Nanobody mutations against a Citrobacter freundii FimD/PapC C-terminal domain-containing protein

Target sequence, possibly one domain of the full protein: MVPRDGAVVKVTFATQQGQSVFVTLRRSDNSFIPLGANILNEQGESVGAMGQAGRAFLRGIEQRGSLKVIWGSDAASYCDVSYQIPDAPAMIGKSIRLETLICQMPGAGK

Starting nanobody sequence: EVQLVESGGGVVQPGGSLRLSCVASRIIDDPFARAWYRQTPGNQRDWLATIIDFGLPMYADSVKGRFTVSRDNAKNTVYLQMNSLRPEDTALYYCRDAKNGYWGQGTLVTVSS

Modelled complex:
């Protein structure tokens, strides 16, 4: 972003202002999340979909919260991930880049 | 251009129950999640509950244990069962297609003695 843009995008509300977030998600059972899996926020609103190699492009997420990643029609076909965008996050272009996060499968203690 | 139509609102005494319905006017191509919100005058819409197409519900803390969301995919309908109603539940209740962003027009619930 060029320096003449004096508006500082607040990390707390960056995604509500159209900023996107790149993240890598991995399942807690060491398998890949299927391509195209839907990603929902805590209110069940869609915020993106799974891309290749466990990478996701998310919009409209809060600075911290939980996501539900869903790839099937049954109760065993989802996982949950907690996230927190740091106050000074790493960037890639105009997008926030988060570290790899672990998506917890239902009943993962087994 | 999908229409969501809420119904089942009305006047009920405190402690009473109501069941709201939300019918989509046609099958939404990928209707992954349907949500319920409510709004009181002068306030933003508050999220209450969401149900995913295979029946997984999510609830706001404020309504857990009192409200139950469910769906009947054959009827293209989502329900909100509201129990133990209180005067502060008085609001306009909206249905939302959480993936595509469609809103219904709302159904009014009034809880008063």
């Amino acid at each position: 972003m060029v320096p003449r843009d004096g508006a500082v995008v607040k990390v707390t509300f960056a995604t509500q202002q159209g900023q996107s977030v790149f993240v890598t998600l991995r399942r807690s059972d060491n398998s890949f999340i299927p391509l195209g899996a839907n990603i929902l926020n805590e209110q069940g609103e869609s915020v993106g979909a799974m891309g290749q190699a466990g990478r996701a492009f998310l919009r409209g997420i809060e600075q911290r919260g939980s996501l539900k990643v869903i790839w099937g029609s049954d109760a065993a076909s989802y996982c949950d991930v907690s996230y927190q965008i740091p106050d000074a996050p790493a960037m890639i272009g105009k997008s926030i880049r988060l570290e790899t996060l672990i998506c917890q499968m239902p009943g993962a203690g087994k | 251009e999908v229409q969501l139509v809420e119904s089942g609102g009305g006047v009920v005494q405190p402690g009473g129950s109501l069941r709201l319905s939300c019918v989509a006017s046609r099958i939404i191509d990928d209707p992954f999640a349907r949500a319920w919100y409510r709004q009181t005058p002068g306030n933003q819409r508050d999220w209450l509950a969401t149900i995913i197409d295979f029946g997984l519900p999510m609830y706001a803390d404020s309504v857990k244990g009192r409200f139950t969301v469910s769906r009947d995919n054959a009827k293209n309908t989502v329900y909100l069962q509201m129990n133990s109603l209180r005067p502060e539940d008085t609001a306009l209740y909206y249905c939302r297609d959480a993936k595509n962003g469609y809103w219904g027009q709302g159904t009014l619930v009034t809880v008063s003695s």

The site combines target strand residues Asn38, Leu40, Lys68, Ile70 and Tyr78 with two loops, Asn41 to Ser46 and Gly72 to Ala75. The binder's CDR1 and CDR2 cover the hydrophobic Leu40 and Ile70, while CDR3 and the framework meet the polar stretch around target Glu45. Numbering runs sequentially along each chain, without an antibody scheme. All structures and binding outcomes here are computed, and none is measured.

Once Phe32 to His and Phe54 to Pro are in the starting sequence, predicted affinity is lower. Phe32 rests on target Asn38, Leu40 and Ile70, and Phe54 on Ile70 and Gly72 to Asp74. The mutant has no reliable pose, perhaps because it gives up so much nonpolar surface.

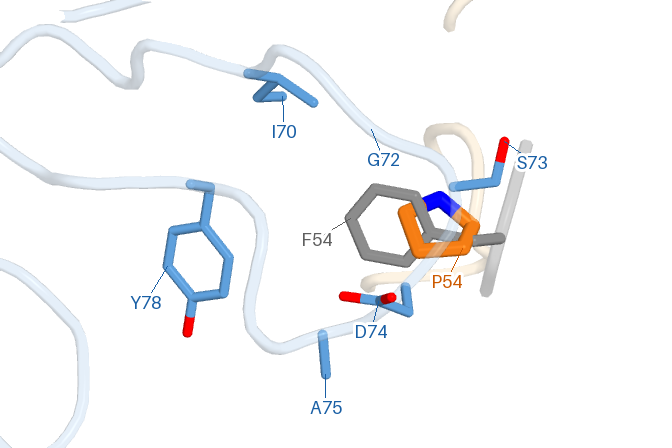
Phe54 to Pro overlaid on the earlier pose near target Ile70 and Gly72 to Ala75, with the old side chain gray, the new orange and target residues blue. In every panel, a dashed line is a polar contact in that particular model; the text follows the consensus of the predictions, so the two can differ.

With Pro31 to Ile, Met58 to Leu and Lys99 to Gln installed, the binder is predicted to be inferior to the start. Pro31 has no steady contact, Met58 lies against target Gly44 and Lys68, and Lys99 hydrogen-bonds to target Asn38. The mutant's placement is uncertain, so contacts cannot identify the cause.

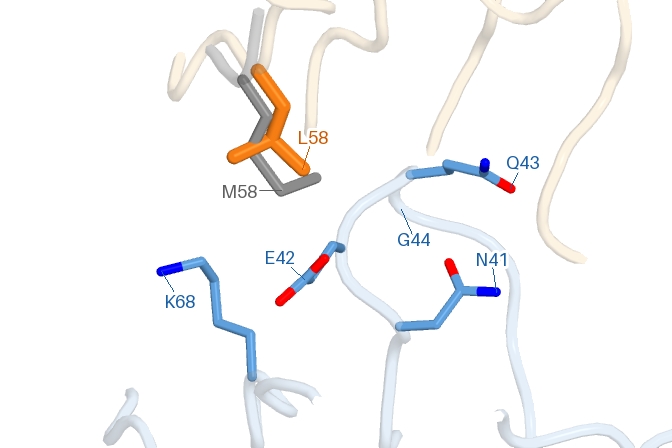
Met58 to Leu near target Gly44 and Lys68.

Incorporating Ile52 to Val, Phe54 to Leu and Arg96 to Lys is expected to reduce affinity. Ile52 covers target Leu40 and Ile70, and Arg96 forms a salt bridge with target Glu45. Each replacement is similar but smaller, and lost reach may explain why no dependable pose emerges.

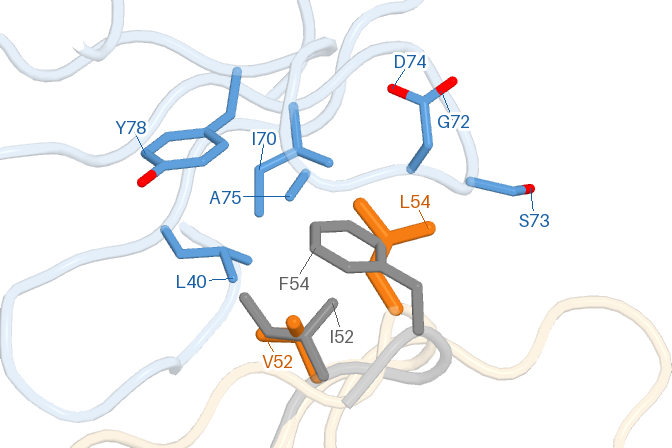
Phe54 to Leu and Ile52 to Val overlaid on the earlier pose near target Leu40 and Ile70.

Once Leu56 to Phe, Met58 to Tyr and Lys99 to Arg are in place, modelled affinity falls. Leu56 sits against target Lys68 and Tyr78, with Met58 also touching Lys68. Two rings may crowd this spot, though the mutant's pose is too uncertain to tell.

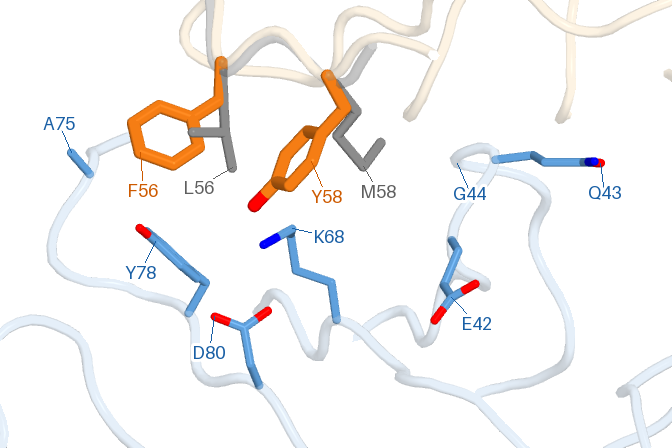
Met58 to Tyr and Leu56 to Phe overlaid on the earlier pose near target Lys68 and Tyr78.

With Phe32 to Val, Met58 to Leu and Ala98 to Asn installed, predicted binding is about equivalent to the start. In a shifted pose, Val32 keeps target Asn38 and Leu40 but loses Ile70, and Leu58 only grazes the target. Ala98 simply rested on target Glu45, whereas Asn98 also hydrogen-bonds to the Gly44 backbone. Gains and losses plausibly cancel, and the start remains the running best.

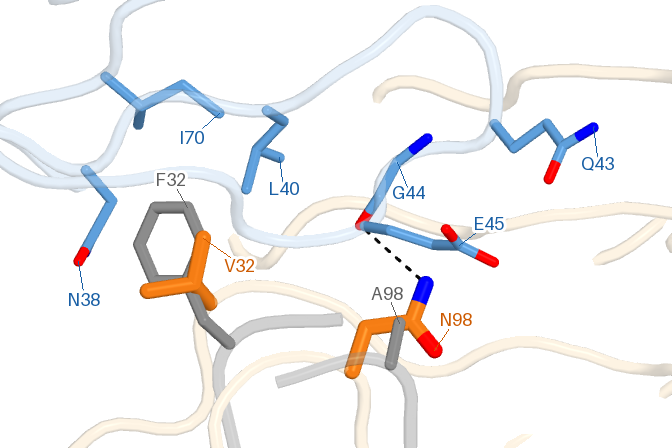
Ala98 to Asn and Phe32 to Val near target Leu40, Gly44 and Glu45.

Incorporating Thr50 to Asn and Arg96 to His is predicted to reduce affinity. Thr50 hydrogen-bonds to the backbone of target Gln43, and histidine, short and mostly neutral, is an unlikely substitute for the arginine at target Glu45. The mutant cannot be placed reliably.

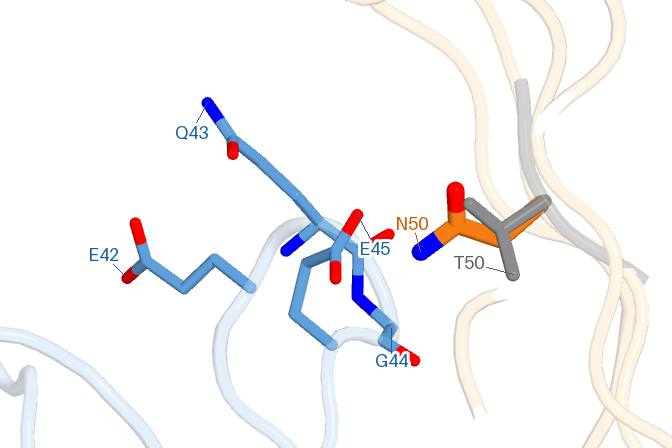
Thr50 to Asn overlaid on the earlier pose near target Gln43 and Gly44.

Once Ala33 to Pro, Ala98 to Asn and Lys99 to Gln are in the sequence, predicted affinity is much higher. Ala33 hardly reached the target, but Pro33 packs against target Leu40. Asn98 hydrogen-bonds to the backbone of target Gln43 and Gly44, and pairs main chain to main chain with Ser46. Gln99 keeps the bond to target Asn38 and adds one to Ser46. Meanwhile binder Phe32 leaves Asn38 and Leu40, and binder Tyr37 loses its bond to Glu45.

Amides can both donate and accept hydrogen bonds, which suits an exposed loop backbone. Yet Asn98 and Gln99 each appeared earlier without a net gain, so the credit belongs to the combination. All three mutations carry into the new running best.

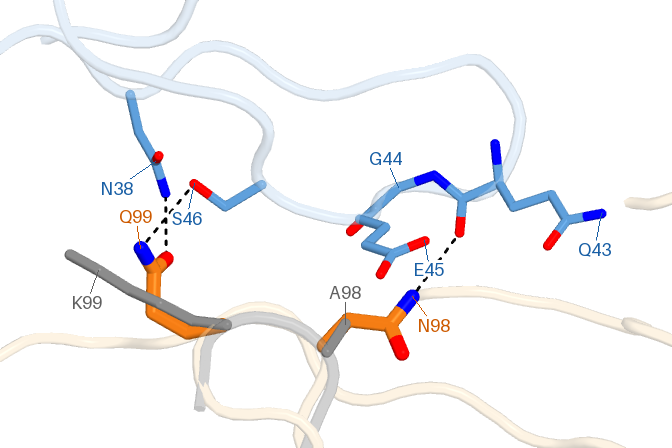
Ala98 to Asn and Lys99 to Gln near target Asn38 and Gln43 to Ser46.

With Phe54 to Tyr, Leu56 to Tyr and Met58 to Asn installed, the binder is predicted to be far inferior to the running best. The original residues lie along target Ser73 and Asp74, Lys68 and Tyr78, and Glu42 to Gly44, respectively. Added polarity may disturb this packing, and no trustworthy pose remains.

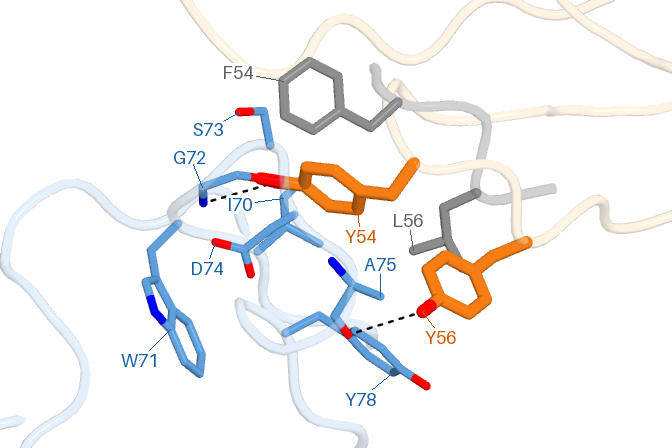
Phe54 to Tyr and Leu56 to Tyr near target Ser73, Asp74 and Tyr78.

Incorporating Thr50 to Gly and Phe54 to Thr is expected to reduce affinity sharply. Glycine has no hydroxyl to offer target Gln43, and threonine offers target Ser73 and Asp74 less surface than a ring. Either loss could leave the pose unresolved, as it is here.

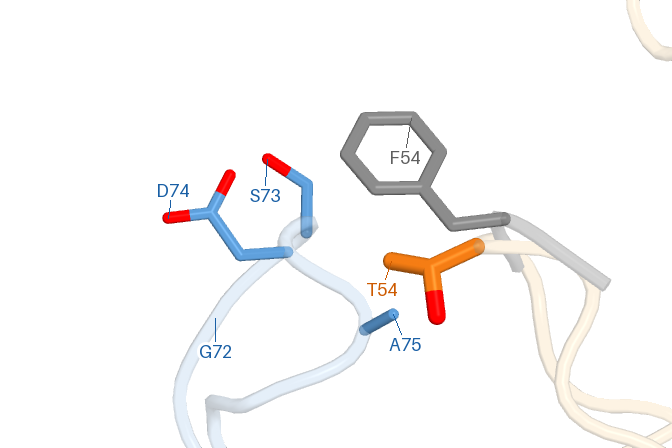
Phe54 to Thr overlaid on the earlier pose near target Ser73 and Asp74.

Once Thr50 to Ile, Phe54 to Ile and Arg96 to Lys are present, computed affinity is much lower, with no clear pose. Isoleucine keeps threonine's branching but cannot make its side-chain hydrogen bond to target Gln43. Lysine keeps the charge facing target Glu45 but lacks arginine's broad bonding group. Their separate costs are unknown.

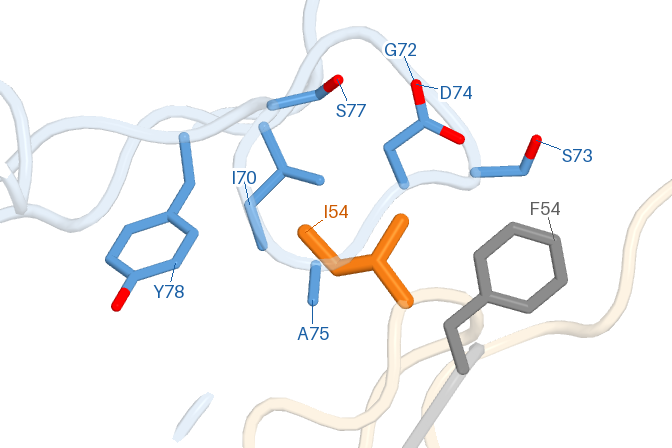
Phe54 to Ile overlaid on the earlier pose near target Gly72 to Ala75.

With Asp53 to Glu, Leu56 to Met and Gln99 to Asp installed, predicted binding is far poorer and the pose uncertain. Asp53 only brushes target Ser73, while Gln99 links target Asn38 and Ser46. Aspartate is shorter, cannot donate hydrogen bonds and brings negative charge near target Glu45, making it a plausible cause.

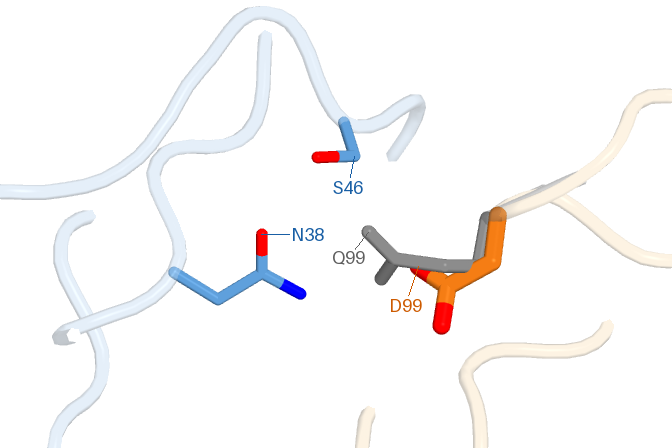
Gln99 to Asp overlaid on the earlier pose near target Asn38 and Ser46.

Incorporating Pro33 to Arg, Ile52 to Arg and Arg96 to Leu is predicted to reduce affinity greatly. Long charged chains replace the compact residues on target Leu40 and Ile70, and leucine cannot form the salt bridge to target Glu45. Both mismatches could account for the lack of a credible pose.

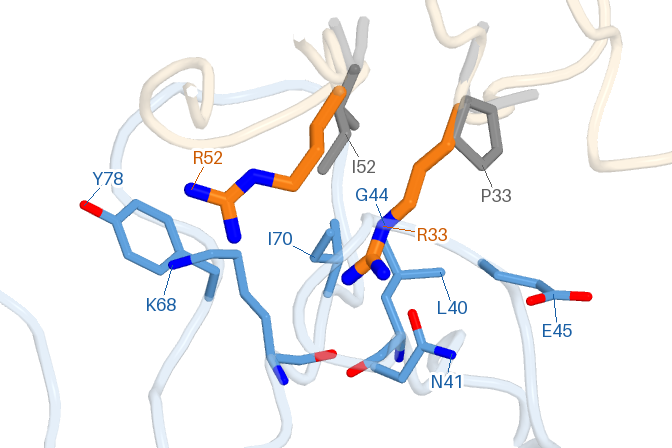
Pro33 to Arg and Ile52 to Arg overlaid on the earlier pose near target Leu40 and Ile70.

Once Asp53 to Asn, Leu56 to Val and Arg96 to Asn are introduced, expected affinity is much lower. Valine has less reach toward target Lys68 and Tyr78, and Asn96 has no charge to pair with target Glu45. With no reliable pose, these remain inferences.

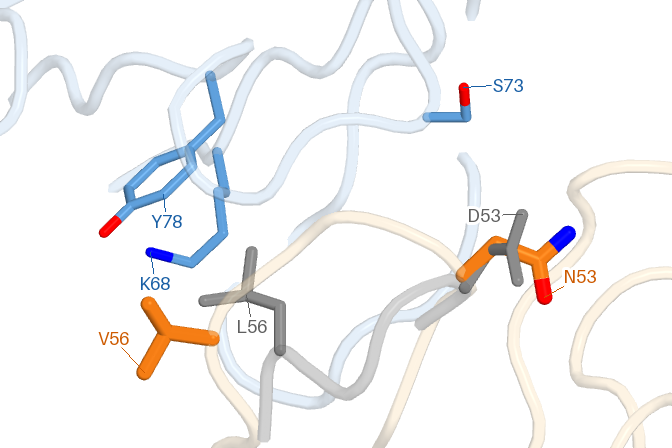
Leu56 to Val and Asp53 to Asn overlaid on the earlier pose near target Ser73 and Tyr78.

With Asp53 to Thr and Pro57 to Thr installed, the binder is predicted to be superior. Asp53 grazed target Ser73 and Pro57 had no steady contact. Neither threonine consistently touches the target, and binder Phe54 loses target Asp74, so the contacts do not explain the gain. Both mutations join the running best.

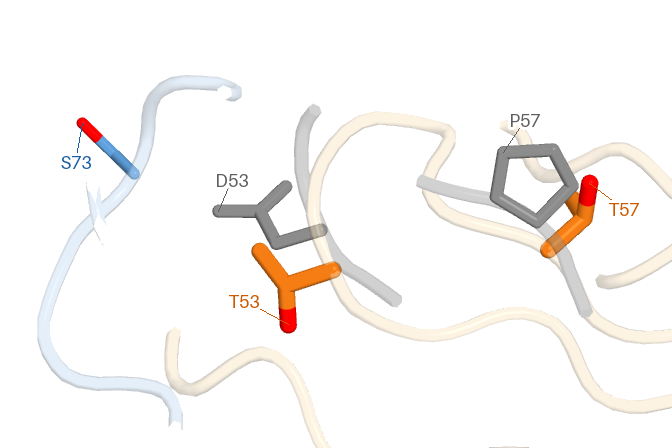
Asp53 to Thr and Pro57 to Thr, with target Ser73.

Incorporating Phe54 to Leu, Asn98 to Gly and Gln99 to Lys is expected to cut affinity steeply. Phe54 by now touches only target Ser73. The other two mutations remove the amides that bond to target Asn38, Gln43, Gly44 and Ser46, which may be why no firm pose survives.

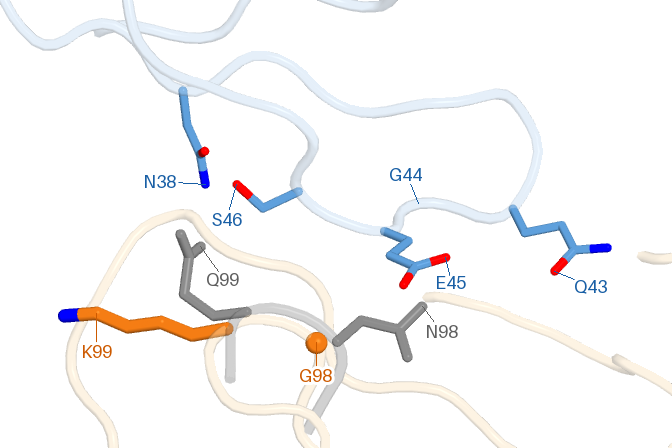
Asn98 to Gly and Gln99 to Lys overlaid on the earlier pose near target Asn38 and Gln43 to Ser46.

Once Thr50 to Ser, Phe54 to Tyr and Gln99 to Thr are in place, predicted affinity is far lower and the placement doubtful. Serine keeps a hydroxyl for target Gln43 but loses a methyl that may rest on Gly44. Thr99 may be too short to span target Asn38 and Ser46.

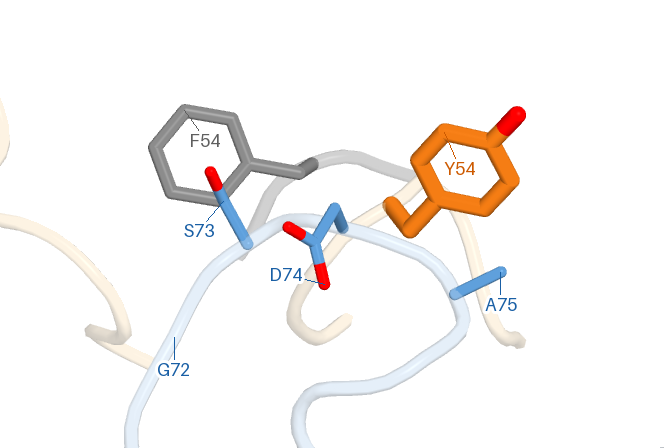
Phe54 to Tyr near target Gly72 to Ala75.

With Pro33 to Gln, Leu56 to Val and Met58 to Trp installed, modelled binding is much weaker, without a convincing pose. Glutamine puts a polar group at target Leu40, valine may fall short of Tyr78, and tryptophan may be too bulky where Met58 follows target Glu42 to Gly44.

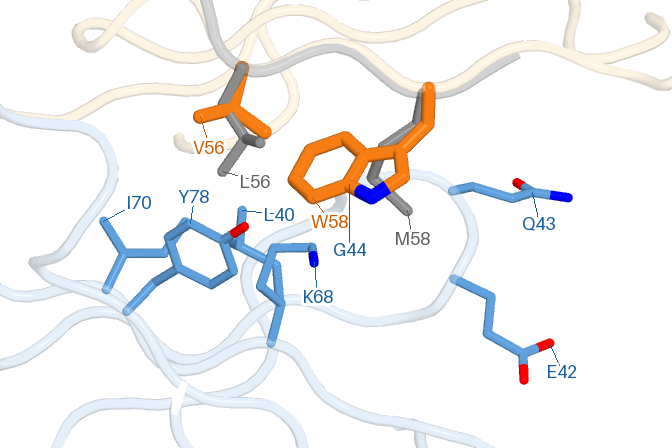
Met58 to Trp and Leu56 to Val overlaid on the earlier pose near target Gly44, Lys68 and Tyr78.

Incorporating Ile28 to Leu, Asp30 to Glu and Gly55 to Arg is predicted to boost affinity. None of these positions had a steady contact, and Leu28 still has none. Glu30 now forms a backbone hydrogen bond to target Ser73, while Arg55 skims target Ser73 to Ala75, possibly complementing the charge of Asp74. The pose shifts, bringing binder Pro31 onto target Ile70 and Gly72, and binder Thr53 onto Ser73 as Phe54 leaves it. This reseating may underlie the gain, and all three mutations enter the running best.

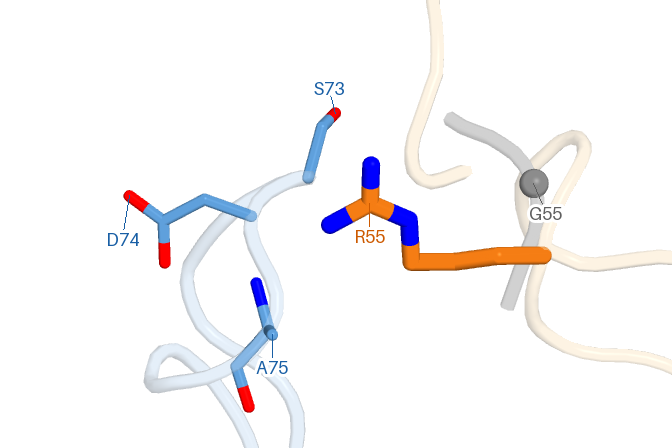
Gly55 to Arg near target Ser73, Asp74 and Ala75.

Once Ile52 to Leu, Leu56 to Asp and Arg96 to Thr are in the sequence, predicted affinity is much lower. The mutations reshape the side chain on target Leu40 and Ile70, put a charge against Tyr78 and remove the partner of Glu45. Any could contribute, and no dependable pose results.

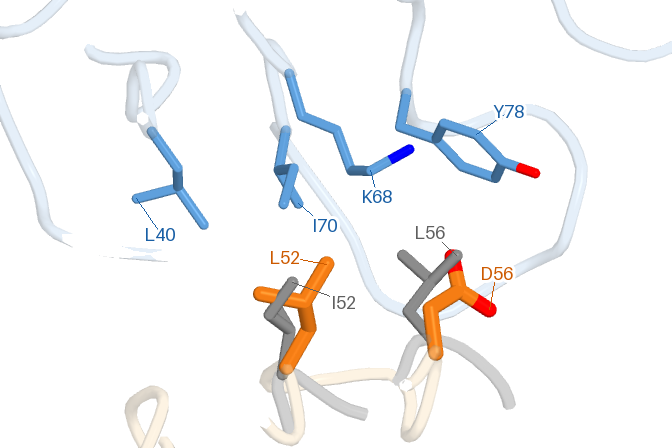
Ile52 to Leu and Leu56 to Asp overlaid on the earlier pose near target Leu40, Ile70 and Tyr78.

The best design overall carries Leu28, Glu30, Pro33, Thr53, Arg55, Thr57, Asn98 and Gln99. It is predicted to bind far better than the start, and its interface is modelled with confidence.

Final sequence: EVQLVESGGGVVQPGGSLRLSCVASRILDEPFPRAWYRQTPGNQRDWLATIITFRLTMYADSVKGRFTVSRDNAKNTVYLQMNSLRPEDTALYYCRDNQNGYWGQGTLVTVSS

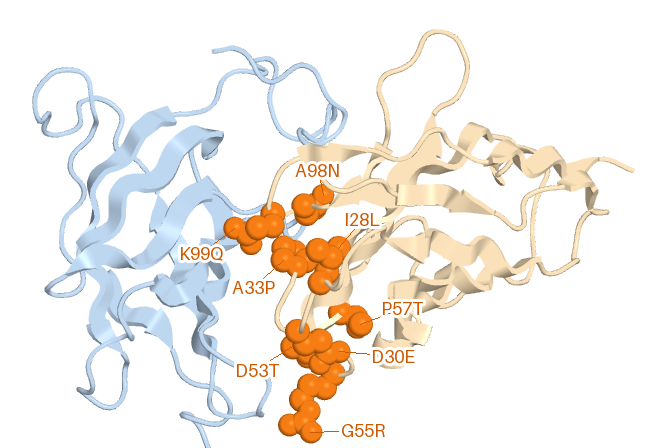
The final complex, with the target pale blue, the binder pale orange and side chains that differ from the start as orange spheres.

The predictions favor a binder that hydrogen-bonds along the target's Gln43 to Ser46 loop. Binder Trp47, Thr50 and Asn98 engage its backbone, Gln99 links target Asn38 and Ser46, and Arg96 supplies a long cationic partner for Glu45. Beside this, they favor modestly sized nonpolar side chains: binder Pro31, Pro33 and Ile52 over target Leu40 and Ile70, Leu56 on Tyr78, and Met58 along Glu42 and Gly44. Binder Glu30 and Thr53 hold the edge at target Ser73.

The predictions disfavor charges on the hydrophobic patch, large rings at binder positions 56 and 58, and short side chains at 99. Every mutant replacing Thr50, Ile52, Phe54, Leu56 or Arg96 is predicted to bind worse, so these are worth keeping, even Phe54, which ends without a steady contact. No mutation is tested alone, so these preferences are all inferred from combinations.